The target is a STAS domain-containing protein from an unclassified Streptomyces.

Target sequence: MSYDQPRIEVLLDQDEVRVVVLSGEFDIDNVEPVREVLTAAARDGVRRVVDVTRLVFADSSLLTTLLASRRDGPLVLAGPVPPQFAQLLRLSSAESVLEIAPTLDDARSFRPSPRRDP

Starting nanobody, numbered sequentially along the chain: QVQLQESGGGLVQAGGSLRLSCTASGRNILFVQYGWFRQAPGKEREFVATVGFSGRTTDYADSVKGRFTISRDNAKNTVYLQMNSLKPEDTAVYYCAADNGVWNRNPENYEYWGQGTQVTVSS

The predicted pose of the binder on its target:
């Protein structure tokens, strides 16, 4: 069985936005660096975008890592979401709790609304 | 257009110490992983040490464990290799490497490389 090596690219591209690009396959053996990168971005006070378009495979360990990272601040995923990961999100009902933008550009522009009485 | 530039190499007596530095420039990215590799004349490039994004996950070749220490400073986009108790067998060109892959001893998996710095240990 031959899968792509997991890769994490951290872009310091624009003011106040940190883009983390995930490529390849993620499971329990390699998700800790994802947590480290997202925690560092939160401590830096930047908006966090996770580009998931290049994921080949992800299991519940990556999903749990992304969900847990929301404790440290807002997190937006940039799509299109690959089919395998989209199925994981649907089966876990995570689509209703994660902010997912259709494209990286949309995600970079996304600003979480301040919570106010609707 | 990423460039890695090593410094700190030189000639040293056996038992001595050197500190190598490598600074990444060119693009505004933080690499998930840095590594040091070395190549002696007539030999293949070999793994020396690697360090993960936070600086806490490290790995060393058996031949240098306990003598060499890798570290990184993300604010300066710099990785270091502290080399203590140097032996003539440590003589080589030392290369800094950077990649966005998750922990890897294999030089073929590193995308960016420095030009190398010579370390010569005389007895």
């Amino acid at each position: 069985m031959s899968y792509d090596q997991p890769r994490i690219e951290v872009l310091l591209d624009q003011d106040e936005v940190r883009v983390v690009v995930l490529s390849g396959e993620f499971d329990i053996d390699n998700v800790e660096p994802v947590r480290e990168v997202l925690t560092a971005a939160a401590r830096d006070g930047v908006r966090r975008v996770v580009d998931v378009t290049r994921l080949v495979f992800a299991d519940s360990s990556l999903l749990t890592t992304l969900l847990a990272s929301r404790r440290d601040g807002p997190l937006v995923l940039a799509g299109p979401v690959p089919p395998q990961f989209a199925q994981l999100l649907r089966l876990s009902s995570a689509e209703s709790v994660l902010e997912i933008a259709p494209t990286l550009d949309d995600a970079r522009s996304f600003r979480p609304s301040p919570r106010r009485d609707p | 257009q990423v460039q890695l530039q090593e410094s700190g190499g030189g000639l040293v007596q056996a038992g001595g110490s050197l500190r190598l530095s490598c600074t990444a420039s060119g693009r505004n990215i933080l690499f998930v992983q840095y590594g040091w590799f070395r190549q002696a004349p007539g030999k293949e490039r070999e793994f020396v040490a690697t360090v993960g994004f936070s600086g806490r996950t490290t790995d060393y070749a058996d031949s240098v464990k306990g003598r060499f220490t890798i570290s990184r400073d993300n604010a300066k986009n710099t990785v270091y290799l502290q080399m203590n108790s140097l032996k003539p067998e440590d003589t080589a060109v030392y290369y800094c490497a950077a990649d966005n892959g998750v922990w890897n001893r294999n030089p073929e998996n590193y995308e960016y490389w420095g030009q190398g710095t010579q370390v010569t240990v005389s007895s």

All structures and binding outcomes here are computed predictions, not measurements.

## Variant 1

With the starting nanobody as the baseline, what follows from changing its Asn100 to Phe and Asn104 to Thr, both in CDR3?

Result: Computed binding goes down sharply, and no reliable complex is predicted. In the baseline, Asn100 forms a backbone hydrogen bond with target Ile8 and rests against Ile8 and Glu9, while Asn104 has no consistent contact. A bulky ring may crowd this target strand, though either substitution could be responsible.

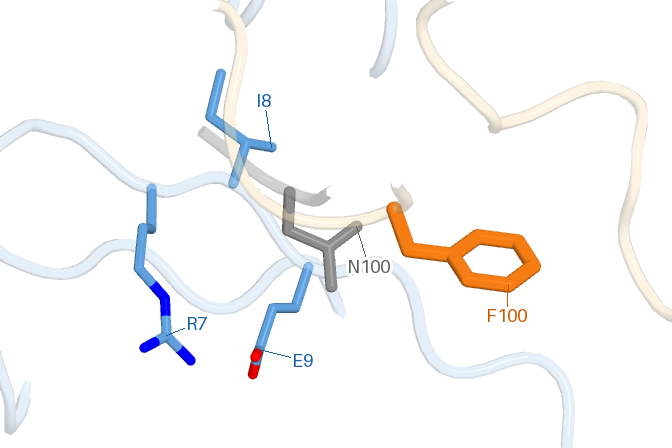
Asn100 to Phe beside target Arg7, Ile8 and Glu9, with the old side chain gray, the new one orange and target residues blue. The close-ups each come from a single predicted structure, whose polar contacts are dashed; the text goes by what most predictions agree on, which may be fewer bonds.

## Variant 2

What happens when CDR1 takes Arg27 to Gln and Ile29 to Val?

Result: Computed binding goes far down, leaving the nanobody's placement uncertain. Arg27 forms a salt bridge with target Glu9, which neutral Gln cannot reproduce. Ile29 lies against target Leu11, and Val is a carbon shorter. Both changes plausibly loosen the hold on this strand.

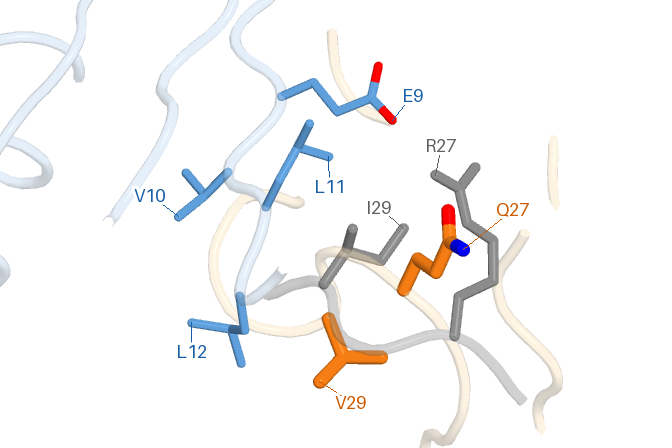
Arg27 to Gln and Ile29 to Val, overlaid on the baseline pose near target Glu9, Val10, Leu11 and Leu12.

## Variant 3

How does the nanobody fare with Phe53 to Ile in CDR2 and Asp99 to Asn in CDR3?

Result: Computed binding goes down a long way, with no dependable docking. Phe53 covers Val37 and Ala40 on the target helix, and Asp99 pairs with target Arg7. Ile changes the shape of the hydrophobic contact and Asn removes the charge, but their effects cannot be separated.

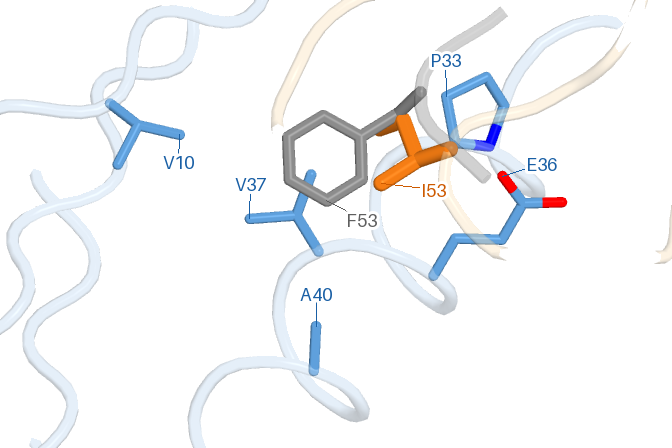
Phe53 to Ile near target Val10, Pro33, Glu36, Val37 and Ala40.

## Variant 4

What about Phe53 to Leu together with Asn100 to His?

Result: Computed binding goes down steeply, and the complex is unresolved. Leu keeps a hydrophobic side chain for target Val37, while His puts a ring where Asn100 pairs with the backbone of target Ile8. Given variant 1, position 100 is a reasonable suspect, although it is not changed alone.

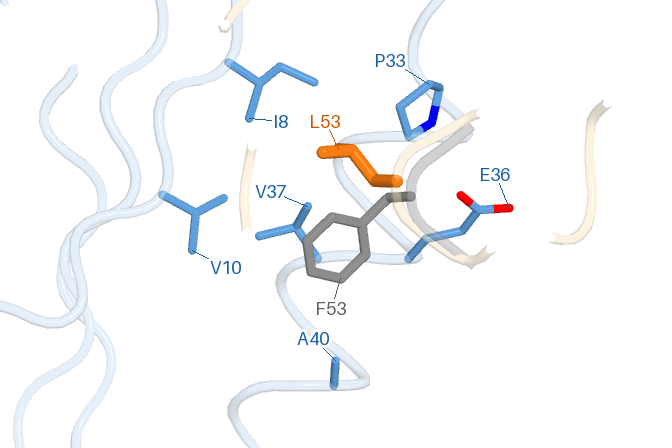
Phe53 to Leu, overlaid on the baseline pose near target Ile8, Val10, Pro33, Glu36, Val37 and Ala40.

## Variant 5

What is the effect of Leu30 to Phe in CDR1 and Ser54 to Asn in CDR2?

Result: By a wide margin, computed binding goes down, and no trustworthy arrangement emerges. Leu30 makes a backbone hydrogen bond with target Val10 and nestles against Val10 and Leu12. Ser54 hydrogen-bonds to target Glu36. Both replacements are larger and may not fit these close contacts.

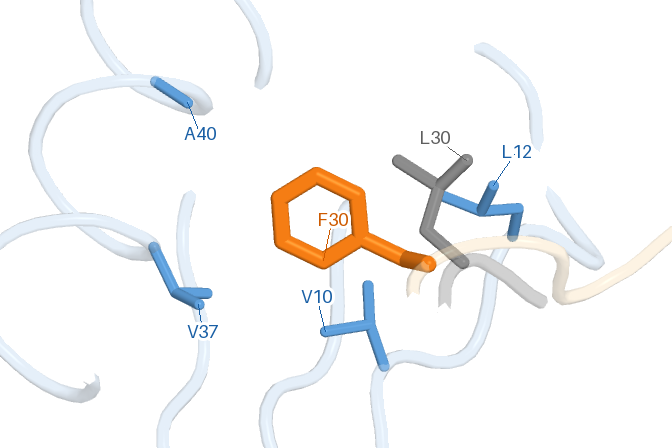
Leu30 to Phe near target Val10, Leu12, Val37 and Ala40.

## Variant 6

How do Gln33 to Leu in CDR1 and Trp103 to Tyr in CDR3 affect the prediction?

Result: Computed binding goes up, and this variant becomes the baseline. Neither position touches the target consistently before or after, so the contacts do not explain the gain. An effect on loop shape is possible.

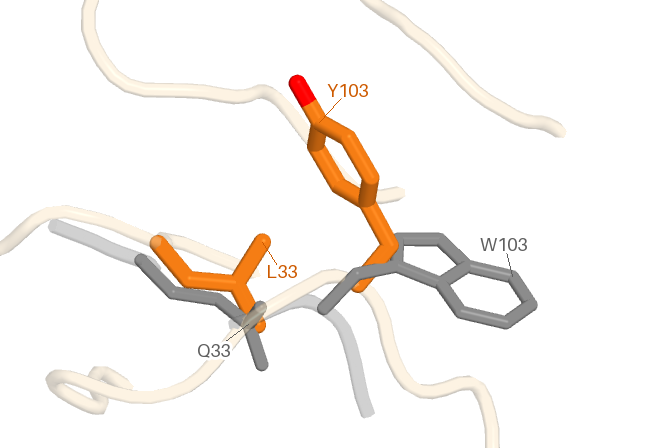
Gln33 to Leu and Trp103 to Tyr, with no target residue close enough to be drawn.

## Variant 7

What comes of Val32 to Lys in CDR1 and Val102 to Met in CDR3?

Result: Computed binding goes down heavily, and the model cannot settle on a complex. Val32 sits against target Ile8, and Val102 against target Pro6 and Asn30. Lys brings a charge to a hydrophobic contact, and Met may be too long for a site that holds a compact residue.

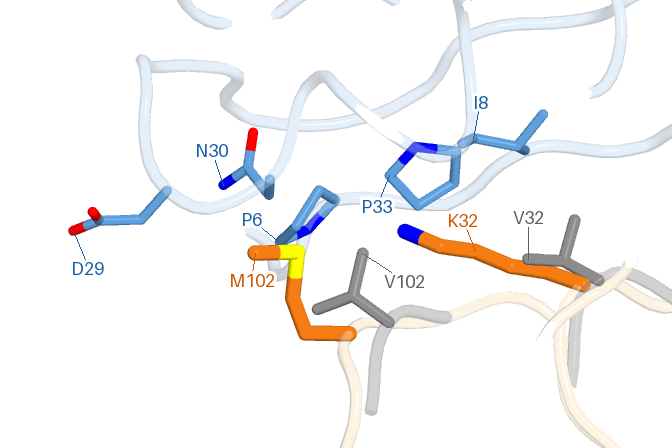
Val32 to Lys and Val102 to Met, overlaid on the baseline pose near target Pro6, Ile8, Asp29, Asn30 and Pro33.

## Variant 8

Where do Ile29 to Leu and Val102 to Ile take the design?

Result: Computed binding goes down, so the baseline stays. Ile29 contacts target Glu9 in this baseline, whereas Leu29 contacts target Leu11. Ile102 keeps the contacts with target Pro6 and Asn30. Elsewhere, Ser54 loses its hydrogen bond to target Glu36, suggesting that even conservative swaps can shift the fit.

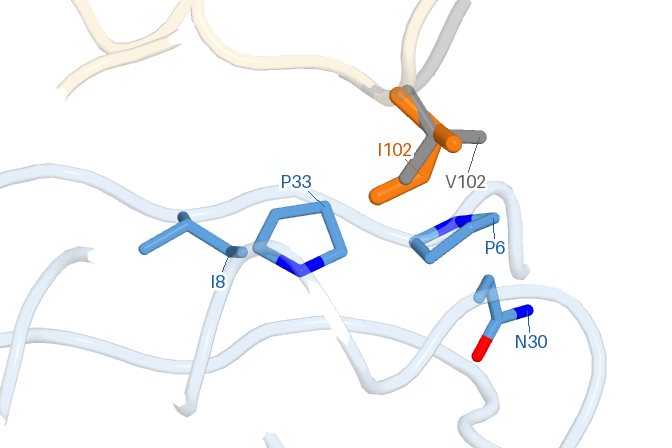
Val102 to Ile near target Pro6, Ile8, Asn30 and Pro33.

## Variant 9

What if CDR1 carries Asn28 to Leu and Val32 to Pro?

Result: Computed binding goes down greatly, with no credible placement. Asn28 hydrogen-bonds to the backbone of target Leu12 through both its backbone and its side chain, and Leu cannot supply the side-chain bond. Pro also constrains the loop where Val32 meets target Ile8. Either could disturb CDR1.

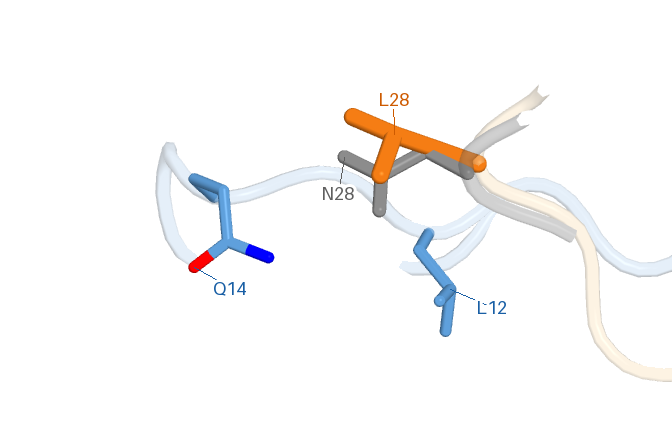
Asn28 to Leu near target Leu12 and Gln14.

## Variant 10

How does the design respond to Leu30 to Trp, Val32 to Glu, Thr57 to Asp and Val102 to Thr?

Result: Computed binding goes far down, and the docking is uncertain. Trp adds bulk where Leu30 meets target Val10 and Leu12, and Glu puts a charge by target Ile8. In CDR2, Thr57 grazes target Glu36, which could repel Asp. Thr102 adds polarity by target Pro6 and Asn30. Any of these might contribute.

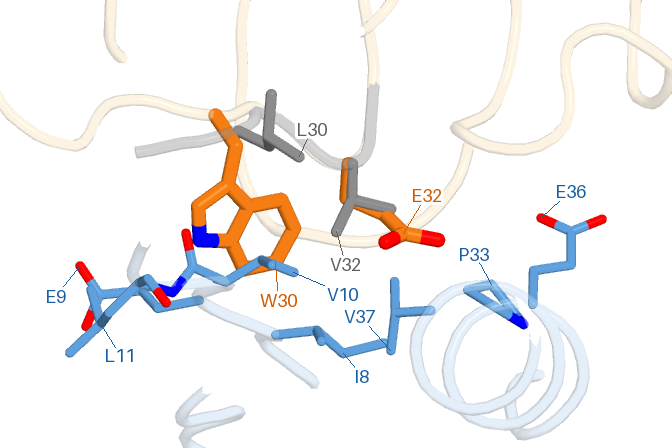
Leu30 to Trp and Val32 to Glu, overlaid on the baseline pose near target Ile8 through Leu11, Pro33, Glu36 and Val37.

## Variant 11

What follows from Tyr34 to Met, Phe53 to Leu, Thr57 to Arg and Val102 to Pro?

Result: Computed binding goes up, and all four substitutions enter the baseline. Phe53 lies against target Glu36 and Val37; Leu53 instead touches Val10 and Val37, spanning strand and helix, and its backbone hydrogen-bonds to Glu36. Pro102 retains target Pro6 and Asn30. Arg57, like Thr, only brushes target Glu36, and position 34 in CDR1 still has no consistent contact.

Elsewhere, nanobody Arg56 comes against target Arg43, and nanobody Glu111 loses its salt bridge with target Arg7. No single substitution can take the credit, but Leu53 is tolerated here, which adds to the suspicion of His100 in variant 4.

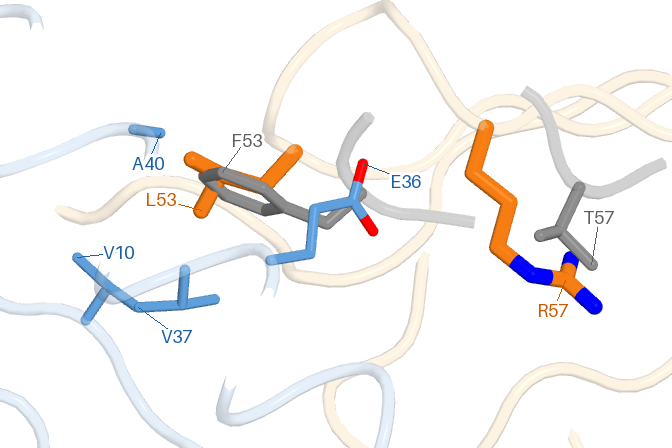
Phe53 to Leu and Thr57 to Arg near target Val10, Glu36, Val37 and Ala40.

## Variant 12

What happens when CDR3 takes Asn100 to Leu, Gly101 to Leu, Pro102 to Leu and Tyr103 to Phe?

Result: Computed binding goes down sharply, without a reliable complex. In the baseline, Asn100 pairs with target Ile8, Gly101 skims target Pro6 and Arg7, and Pro102 meets target Pro6 and Asn30. The leucines may crowd this stretch. Tyr103 by now rests on target Glu32 and Pro33 and hydrogen-bonds to Glu36, and Phe lacks its hydroxyl.

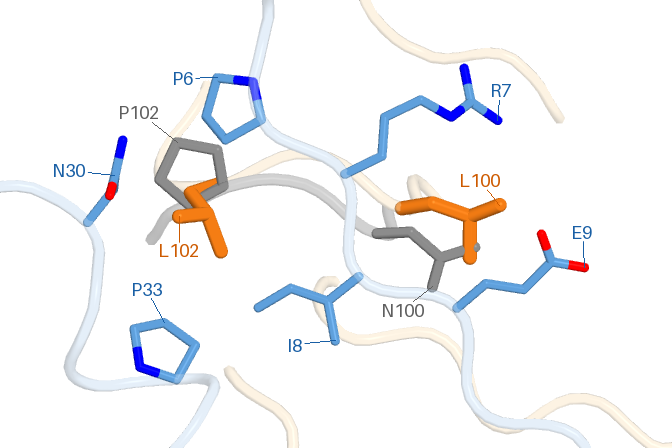
Asn100 to Leu and Pro102 to Leu near target Pro6 through Glu9, Asn30 and Pro33.

## Variant 13

What do Arg56 to Ser in CDR2 and Tyr110 to Phe in CDR3 do?

Result: Computed binding goes up, and both are carried forward. Arg56 holds a positive charge close to target Arg43, whereas Ser56 has no consistent contact, probably relieving repulsion. Nanobody Arg57 gains a salt bridge with target Glu32, although nanobody Asp99 loses its own with target Arg7. Position 110 has no regular contact either way, and its share is unknown.

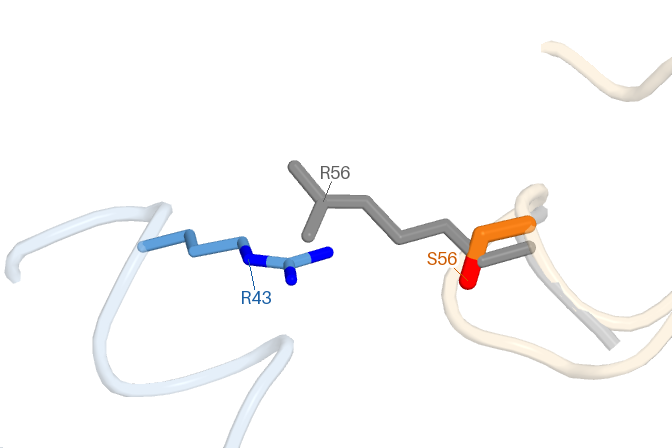
Arg56 to Ser beside target Arg43.

## Variant 14

How does the nanobody fare with Ile29 to Val, Val32 to Ile, Leu53 to Met and Asn100 to Pro?

Result: Computed binding goes down markedly. Ile29 sits firmly on target Val10 and Leu11, which Val only grazes. Ile32 keeps target Ile8 but loses Pro33, while Met53 preserves the contacts of Leu. Pro100, lacking an amide hydrogen, loses the backbone bond to target Ile8. Asn28 also loses its side-chain bond to target Leu12, and Tyr103 its contact with target Glu32. A weaker grip along the strand is a likely cause.

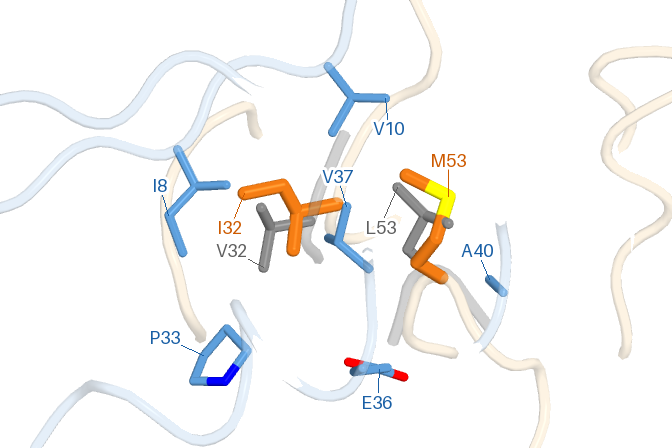
Leu53 to Met and Val32 to Ile near target Ile8, Val10, Pro33, Glu36, Val37 and Ala40.

## Variant 15

What is the effect of Gly52 to His, Leu53 to Gly, Gly101 to Leu and Tyr103 to Gln?

Result: Computed binding goes down steeply, and no convincing complex forms. Gly52 and Gly101 lightly touch target Glu36 and Pro6, respectively, and may have little room for side chains. Gly53 removes the side chain that meets target Val10 and Val37, and Gln103 removes the ring on target Glu32 and Pro33.

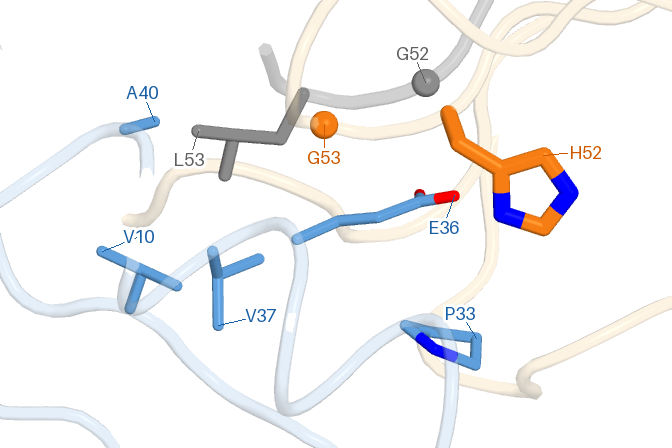
Leu53 to Gly and Gly52 to His near target Val10, Pro33, Glu36, Val37 and Ala40.

## What the target wants

Variant 13, which includes the substitutions of variants 6 and 11, is the best overall, with a confidently predicted interface and computed binding far above the start.

Its sequence: QVQLQESGGGLVQAGGSLRLSCTASGRNILFVLMGWFRQAPGKEREFVATVGLSGSRTDYADSVKGRFTISRDNAKNTVYLQMNSLKPEDTAVYYCAADNGPYNRNPENFEYWGQGTQVTVSS

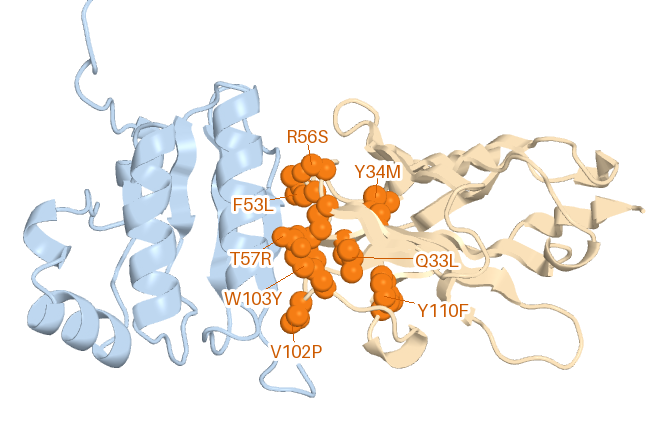
The whole final complex, with the target pale blue, the nanobody pale orange and side chains that differ from the start as orange spheres.

The predictions favor backbone pairing along the target's strand and adjoining loop: nanobody Asn100 with Ile8, Leu30 with Val10, and Asn28 with Leu12. Modest hydrophobic side chains surround this pairing, with nanobody Ile29 on target Val10 and Leu11, Val32 on Ile8 and Pro33, Leu53 on Val10 and Val37, and compact Pro102 on Pro6 and Asn30.

They also favor complementary polar groups. Nanobody Ser54 and Tyr103 hydrogen-bond to target Glu36, Arg27 and Arg57 pair with target Glu9 and Glu32, and Glu111 again pairs with target Arg7.

Because substitutions always come in groups, the cautions are inferences. The predictions disfavor replacing nanobody Asn100, aromatic bulk at position 30, charge at 32, longer side chains at 102, crowding at Gly52 and Gly101, and a positive charge facing target Arg43.